Mutations in a minibinder designed against an Acidisoma DUF2141 protein

The target is a DUF2141 domain-containing protein from Acidisoma.

Target sequence: MMLSSKRAAKACFLGLLLAASGGFQAFAAQSGTACDAPGVSPTAPHLLMTVTNIRHSGGNITFTLYGDVPGKFLAHHGSIAIIRVPVTANSVEGCFALSGPGTYAVAIYDDANNNHRFDKTFVGLPAEDYGFSNNPRNLLAPPGFHAVAFPVTAAGAHITMALHPF

Starting minibinder sequence: METVLEKVKKKLTPEEFEEFKKGVEEEVEEARKKGLKKIIFTFEEPNPPGPPSVEFDASEFEGLSLDEILEKVLQRVFKKYWIGMGDE

Folding the sequences together gives this model.
């Protein structure tokens, strides 16, 4: 006999969220690359990213770019670009040159051992400091796409993200 | 060797933590009372795409204290929702 129970166990953080639904501004697939990559158009929108609260020396900050496809956010092979910036200070900057205006999201992590992976403990918790665009609050799960999504115009954008441990 | 439960307790107010514990305890007690084979925990989060949830066979809780149940529940949530983050 198979029976199930569905009830919410609440860890309640109440926030008023007025999220705009994600919409496409572009008809072609979104892409990005490092701003210093060969062949970057001078007119490509630039997404400048400042990362703060870096707590160790060495390693790199890995920036993972996502387009306006909510189902791909944080998914395996879901990113549209990745750059890594060596840690040289308690703050670093990264830059994506984007295929065009639109809605994007960014996840960052502190790749302290340069293994090009977001390390987790054997129970699945983040073992490295991390952050997201819009600096959302979360507890039991990573934030949803709509909490981290932000618009980029033809003029580009500049965002600031703080790293934190789990 | 700080447990997942201890990490979560530090992030919550005492009132939030007691609400979390009570919710899990009530779901397990209801399942035992009704002879349910499956238990689904659904949690509220500040920034959902939807409420996170995890499923257990009720037998997975046999012989466990409440603290052991809470630890098992949290580990499954974190493994379900964090395992793919940052994967390339």
């Amino acid at each position: 006999m198979m029976l199930s129970s569905k009830r919410a166990a609440k860890a309640c953080f109440l926030g008023l969220l007025l999220a705009a639904s994600g919409g496409f501004q572009a008809f072609a697939a979104q892409s990005g690359t490092a701003c210093d990559a060969p062949g970057v158009s001078p007119t490509a929108p630039h997404l400048l990213m400042t990362v703060t609260n870096i707590r160790h020396s060495g390693g790199n900050i890995t920036f993972t770019l996502y387009g306006d496809v909510p189902g791909k956010f944080l998914a395996h092979h879901g990113s549209i670009a990745i750059i890594r910036v060596p840690v040289t200070a308690n703050s670093v900057e990264g830059c994506f040159a984007l295929s065009g205006p639109g809605t994007y999201a960014v996840a960052i992590y502190d790749d302290a051992n340069n293994n090009h992976r977001f390390d987790k403990t054997f129970v699945g918790l983040p073992a490295e400091d991390y952050g997201f665009s819009n600096n959302p609050r979360n507890l039991l799960a990573p934030p949803g796409f709509h909490a981290v999504a932000f618009p980029v115009t033809a003029a580009g954008a500049h965002i600031t993200m703080a790293l934190h441990p789990f | 060797m700080e447990t997942v439960l201890e990490k979560v307790k530090k992030k919550l107010t005492p009132e939030e933590f007691e609400e979390f514990k009570k919710g899990v305890e009530e779901e397990v007690e209801e399942a035992r009372k009704k002879g349910l084979k499956k238990i689904i925990f659904t949690f509220e989060e500040p920034n959902p795409p939807g409420p996170p949830s995890v499923e257990f066979d009720a037998s997975e809780f046999e012989g466990l204290s409440l603290d052991e149940i809470l630890e098992k529940v949290l580990q499954r949530v974190f493994k379900k929702y964090w395992i793919g983050m940052g994967d390339e």

All structures and binding effects described here are computed predictions, and none is a measurement.

The first candidate carries E45P/E88Q, both in binder loops. E45 lies against target L139 and L140 and hydrogen bonds to their backbone, while the C-terminal E88 contacts target H77 and I82 and forms a salt bridge with R84. Modeling suggests that the binder loses much of its affinity, and the starting design is kept. No reliable bound structure emerges. Proline cannot donate a hydrogen bond and glutamine cannot form a salt bridge, so either mutation could contribute.

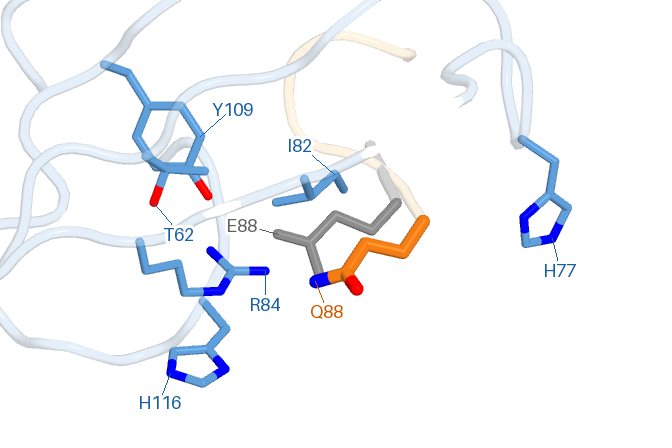
E88Q near target H77, I82 and R84, with the old side chain in gray, the new one in orange and target residues in blue. Only one of the repeated predictions is pictured each time, with dashes for its possible hydrogen bonds; some don't hold up in repeat predictions, and the text doesn't count them.

Next, K38R/E88D is examined. K38, on the binder's strand, rests against target M2, and E88 pairs with target R84. Predicted binding is diminished, and the pair is dropped. R38 finds no lasting partner, and the shorter D88 trades the salt bridge for hydrogen bonding to target H77 and S79. The binder also shifts, breaking the backbone bond between its N47 and target G144, so the cost may lie far from either mutation.

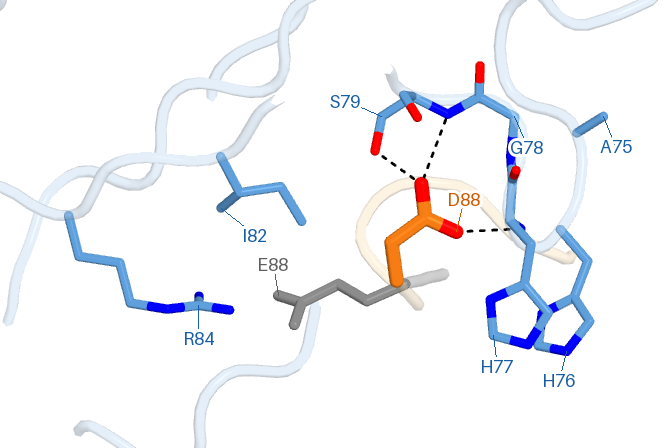
E88D with target H77, S79, I82 and R84.

P48A replaces a binder loop proline that only grazes target G144. The predicted outcome, relative to the starting design, is a large gain, and this becomes the best design so far. A48 merely brushes target A141 to G144 and H146, but the binder settles differently, bringing its V8 against target L139 and its K11 into a hydrogen bond with the P165 backbone. Removing the proline ring probably lets the loop fit better, since the new side chain contributes little contact itself.

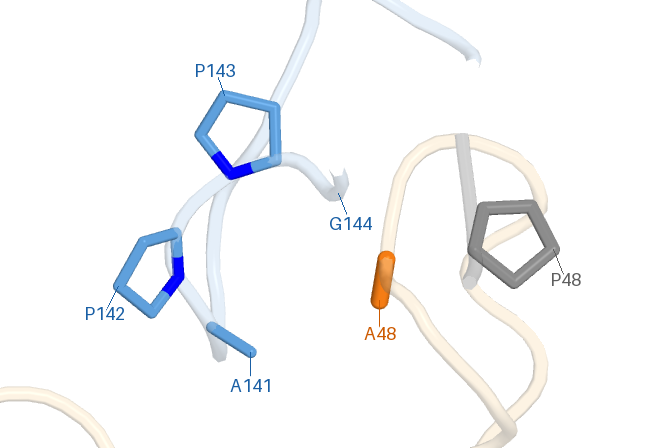
P48A beside target A141, P142, P143 and G144.

K11N/E88P alters the binder's first helix and its tail. K11 contacts target R137, L139, P165 and F166, and E88 now bonds to target Y109 as well as R84. In the model, the binder retains about the same affinity, and neither mutation is adopted. N11 keeps only the backbone bond to target R137. In a shifted pose, P88 meets target T64 and F118, and binder D87 reaches R117 and F118. The salt bridge to R84 thus seems dispensable when the tail finds other partners.

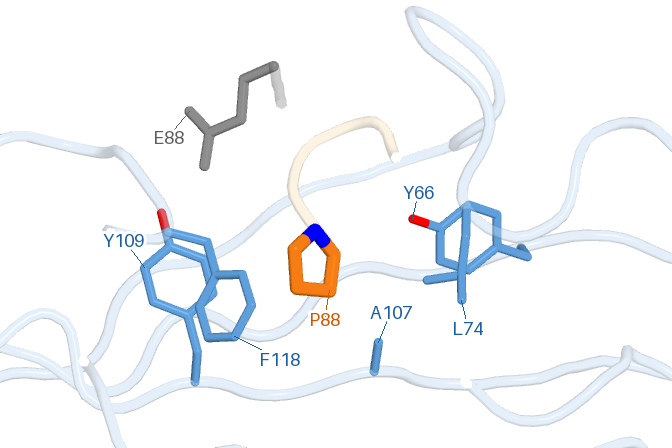
E88P with target L74, Y109 and F118, the old binder overlaid on the new pose.

The next candidate, G86M, concerns a tail glycine in faint contact with target L74 and F118. Computed binding is essentially unaffected, and the glycine stays. M86 forms a backbone hydrogen bond with target L74 and nestles among L74, A107, Y109 and F118. This hydrophobic patch suits methionine chemically, but the added contacts bring no clear benefit here.

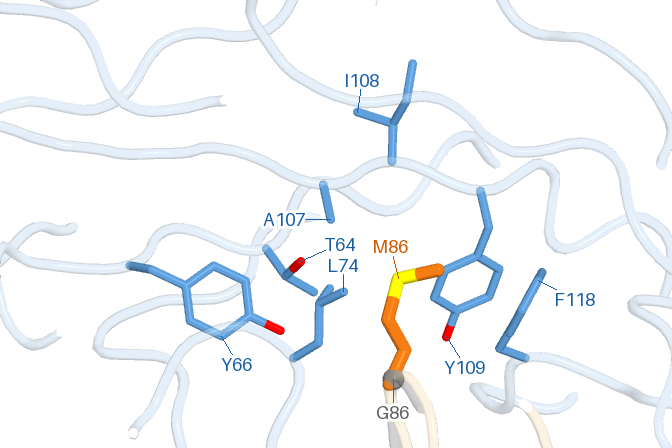
G86M among target L74, A107, Y109 and F118.

In E44D/K79R, the binder's loop residue E44 starts out against target M2, and K79, in the third helix, just reaches target V123. Against the best design so far, the predicted result is a wash, and the pair is set aside. D44 has no steady contact, whereas R79 leans on target V123 and bonds to the F122 backbone. Either the effects cancel or both are too peripheral to matter.

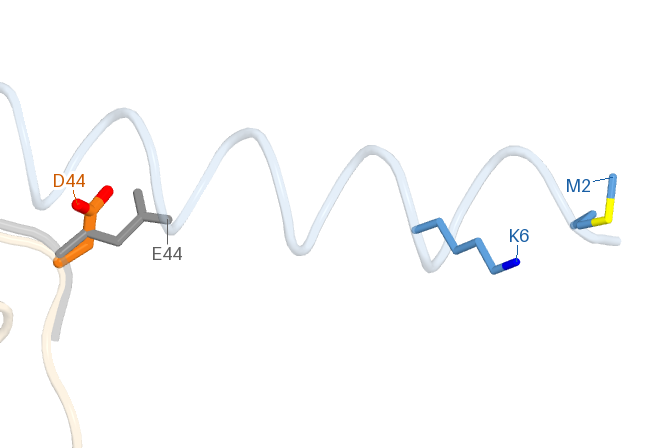
E44D near target M2 and K6.

E19I/F20I changes the binder's second helix, where E19 skims target M2 and F20 lies against L3. Modeling suggests that affinity is roughly preserved, so the P48A design stands. I19 makes no persistent contact, and I20 turns to target L140. Contacts with the target's extreme N-terminus appear easy to give up or replace.

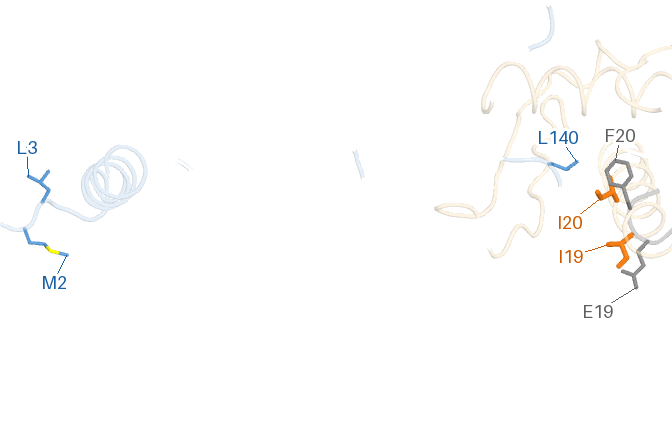
E19I and F20I with target M2, L3 and L140.

E45N is then examined alone. In its loop, binder E45 hydrogen bonds to the backbone of target L139, L140 and A141 and lies along M1, L139 and L140. Predicted binding is greatly diminished, and glutamate is kept. N45 still bonds to the same backbone stretch but no longer rests against L140 or M1. The pose moves, and the binder's first helix loses contacts with target L125, R137 and L139. Glutamate's length and charge probably let it engage this backbone while leaving the rest of the binder well placed.

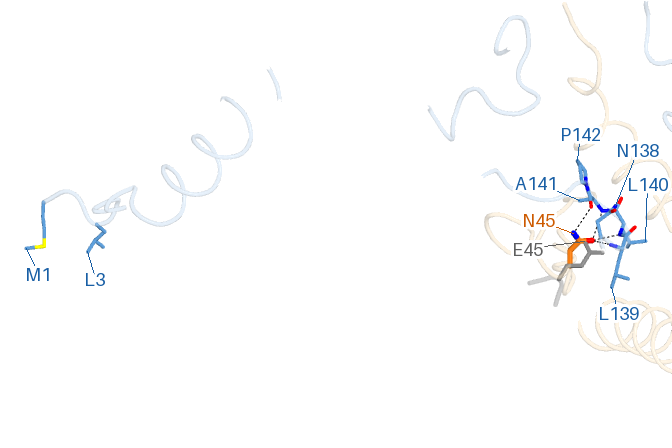
E45N with target L139, L140, A141 and neighboring residues.

N47V/D87I replaces polar residues in two binder loops. N47 bonds to the backbone of target R137 and G144 and touches P136 and A147, while D87 forms a salt bridge with target K120. The computed outcome is a loss against the best design so far, and the candidate is discarded. The binder shifts, leaving V47 by target M1 and A141 and I87 by L74 and Y109. These nonpolar contacts apparently fail to replace the polar ones, though the mutations cannot be weighed separately.

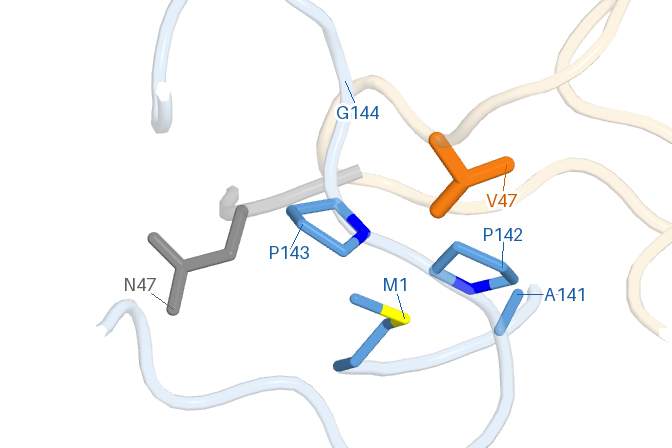
N47V with target M1, A141 and G144, the old binder overlaid on the new pose.

K7R/E45N combines a mutation in the first helix, where binder K7 lies on target L125, with one at the glutamate that grips target L139 to A141. The model indicates a steep drop in affinity, and neither is retained. R7 keeps the contact with L125, and N45 again loses its packing against L140. The resemblance to E45N alone makes position 45 the likely cause.

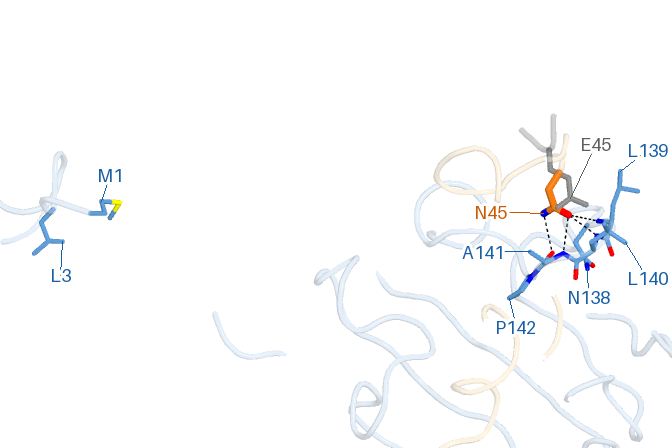
E45N alongside target N138, L139, L140 and A141.

Next comes F20Y/A48F. Binder F20, in the second helix, contacts target L3, and the loop residue A48 hovers near target A141 to G144. Binding is predicted to weaken, so both original residues remain. Y20 scarcely reaches L3, and F48 presses on A141, while binder K11 loses its bonds to target R137 and P165. Together with P48A, this suggests that position 48 prefers a small, unconstrained residue, although F20Y may share the blame.

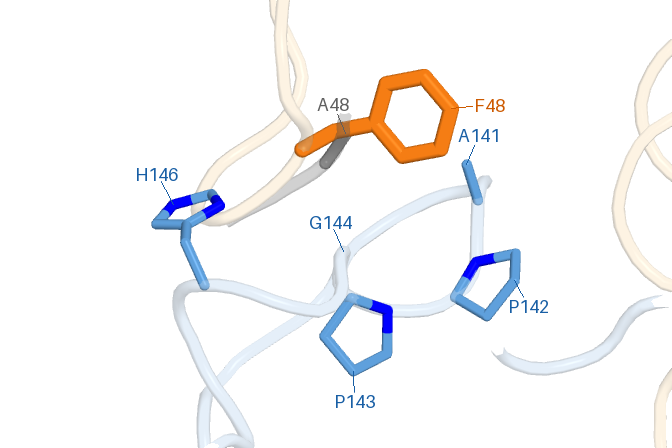
A48F beside target A141, P142, P143 and G144.

N47W/W82F changes the loop asparagine that bonds to target R137 and G144, along with a tryptophan in the binder's third helix. W82 sits among target P126, Y130, L140, A141 and P142 and hydrogen bonds to the L140 backbone. Compared with the best design so far, the prediction is a severe loss, and the pair is rejected. The complex can no longer be modeled with confidence. Phenylalanine lacks tryptophan's breadth and its ring NH, and a tryptophan at 47 may be too bulky, so either could be responsible.

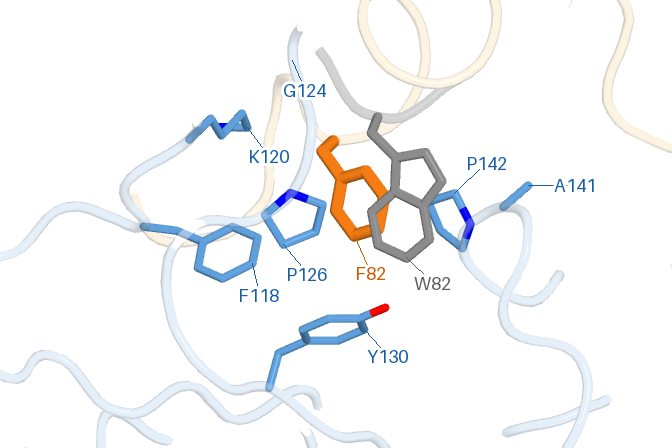
W82F with target P126, Y130, A141 and P142.

L12V/P52A shrinks two binder loop residues, L12 against target L139 and P52 against target A141. Modeling suggests that the binder loses affinity, and the mutations are not kept. Both V12 and A52 now fall almost out of reach of those partners. The likely cost is looser hydrophobic packing around the target loop that E45 holds.

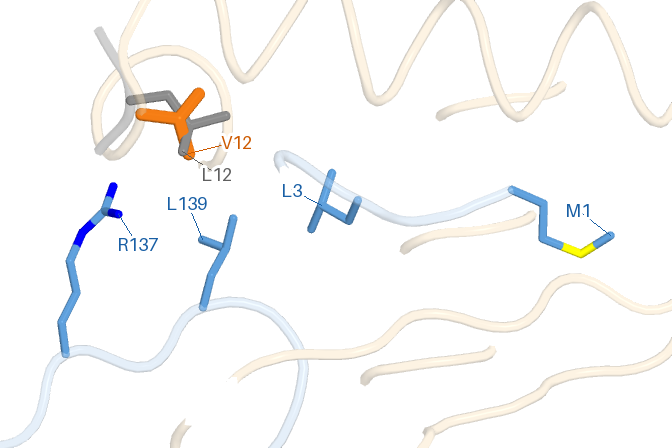
L12V near target R137 and L139.

E44D/E45N shortens adjacent glutamates in a binder loop, the first touching target M2 and the second holding target L139 to A141. Computed binding is sharply reduced, and the best design so far is unchanged. D44 has no stable partner, and N45 retains only hydrogen bonding to the L140 and A141 backbone. Since E44D was tolerated alongside K79R and E45N was costly alone, position 45 again seems responsible.

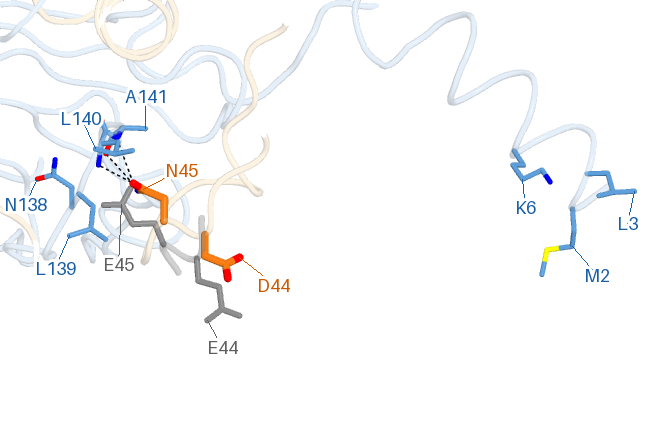
E44D and E45N with target M2, L139, L140 and A141.

In P49A/M85R, the binder's loop proline P49 initially rests on target G144, and M85, in the tail, contacts target L74, F118, K120 and P142. The predicted outcome is a gain over the P48A design, making this the best design so far. A49 only skirts target P142 to G144 and H146. R85 keeps the contacts with L74, K120 and P142 and adds a hydrogen bond to the F73 backbone, while binder K79 and W82 engage target V123 and F118, respectively. Arginine can pack with its stem and bond with its tip, and losing another proline may ease the loop, but neither explanation is isolated.

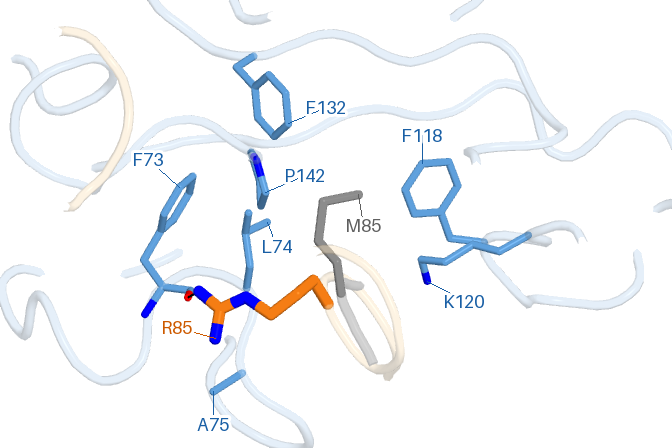
M85R with target F73, L74, K120 and P142.

K11N/G86M is examined on this new background. Binder K11, in the first helix, contacts target R137, L139, P165 and F166, and the tail's G86 now has a backbone bond to target L74. Predicted binding is enhanced, and both mutations are carried forward. N11 keeps contact with target R137 and F166 and bonds to the backbone of N138 and L139, as suits a short polar amide. M86 settles among target L74, Y109, F118 and F132. Earlier candidates containing either mutation showed no gain, so the benefit may depend on their pairing or on P49A/M85R.

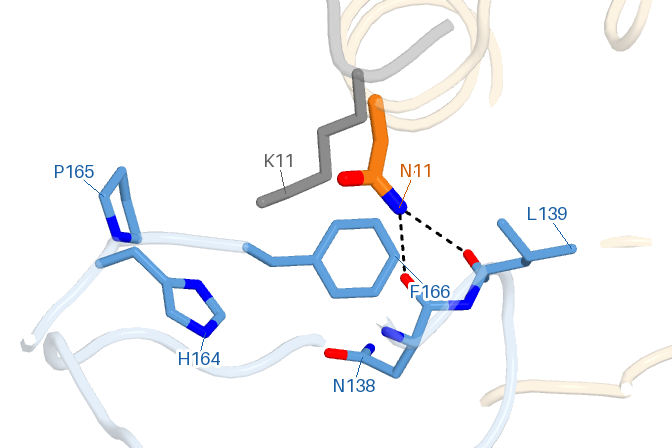
K11N with target N138, L139, P165 and F166.

The best design overall carries K11N/P48A/P49A/M85R/G86M. It has a confidently modeled interface and is predicted to bind far better than the starting design.

Final sequence: METVLEKVKKNLTPEEFEEFKKGVEEEVEEARKKGLKKIIFTFEEPNAAGPPSVEFDASEFEGLSLDEILEKVLQRVFKKYWIGRMDE

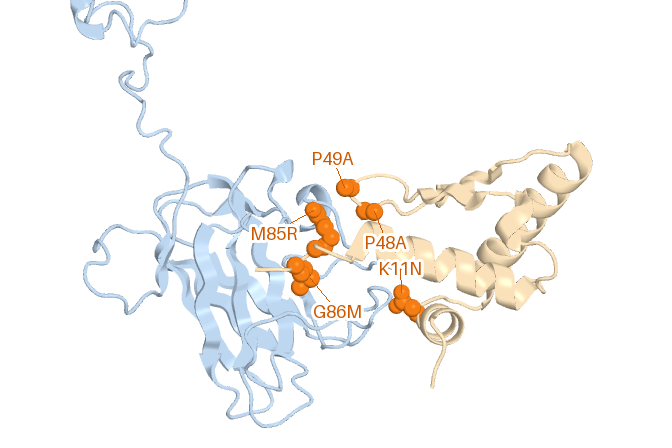
The final complex, with the target in pale blue, the binder in pale orange and the side chains that differ from the start as orange spheres.

The predictions favor a binder that grips the target loop from R137 to G144 through hydrogen bonds to its backbone and packing on its hydrophobic side chains. Glutamate at binder position 45 has the clearest support. Paired mutations also argue for asparagine at 47, tryptophan at 82 against target P126, Y130 and P142, and leucine at 12 and proline at 52 against target L139 and A141. Alanine is favored over proline at 48, and possibly at 49. The best combination adds asparagine at 11, arginine at 85 to reach the target F73 backbone, and methionine at 86 for the patch around target L74, Y109 and F118. Contacts with the target's N-terminus seem to matter little. The models discourage asparagine at 45 most firmly and, on evidence from pairs, proline at 45, a bulky ring at 48, nonpolar replacements for N47 and D87, and smaller side chains at 12, 52 and 82.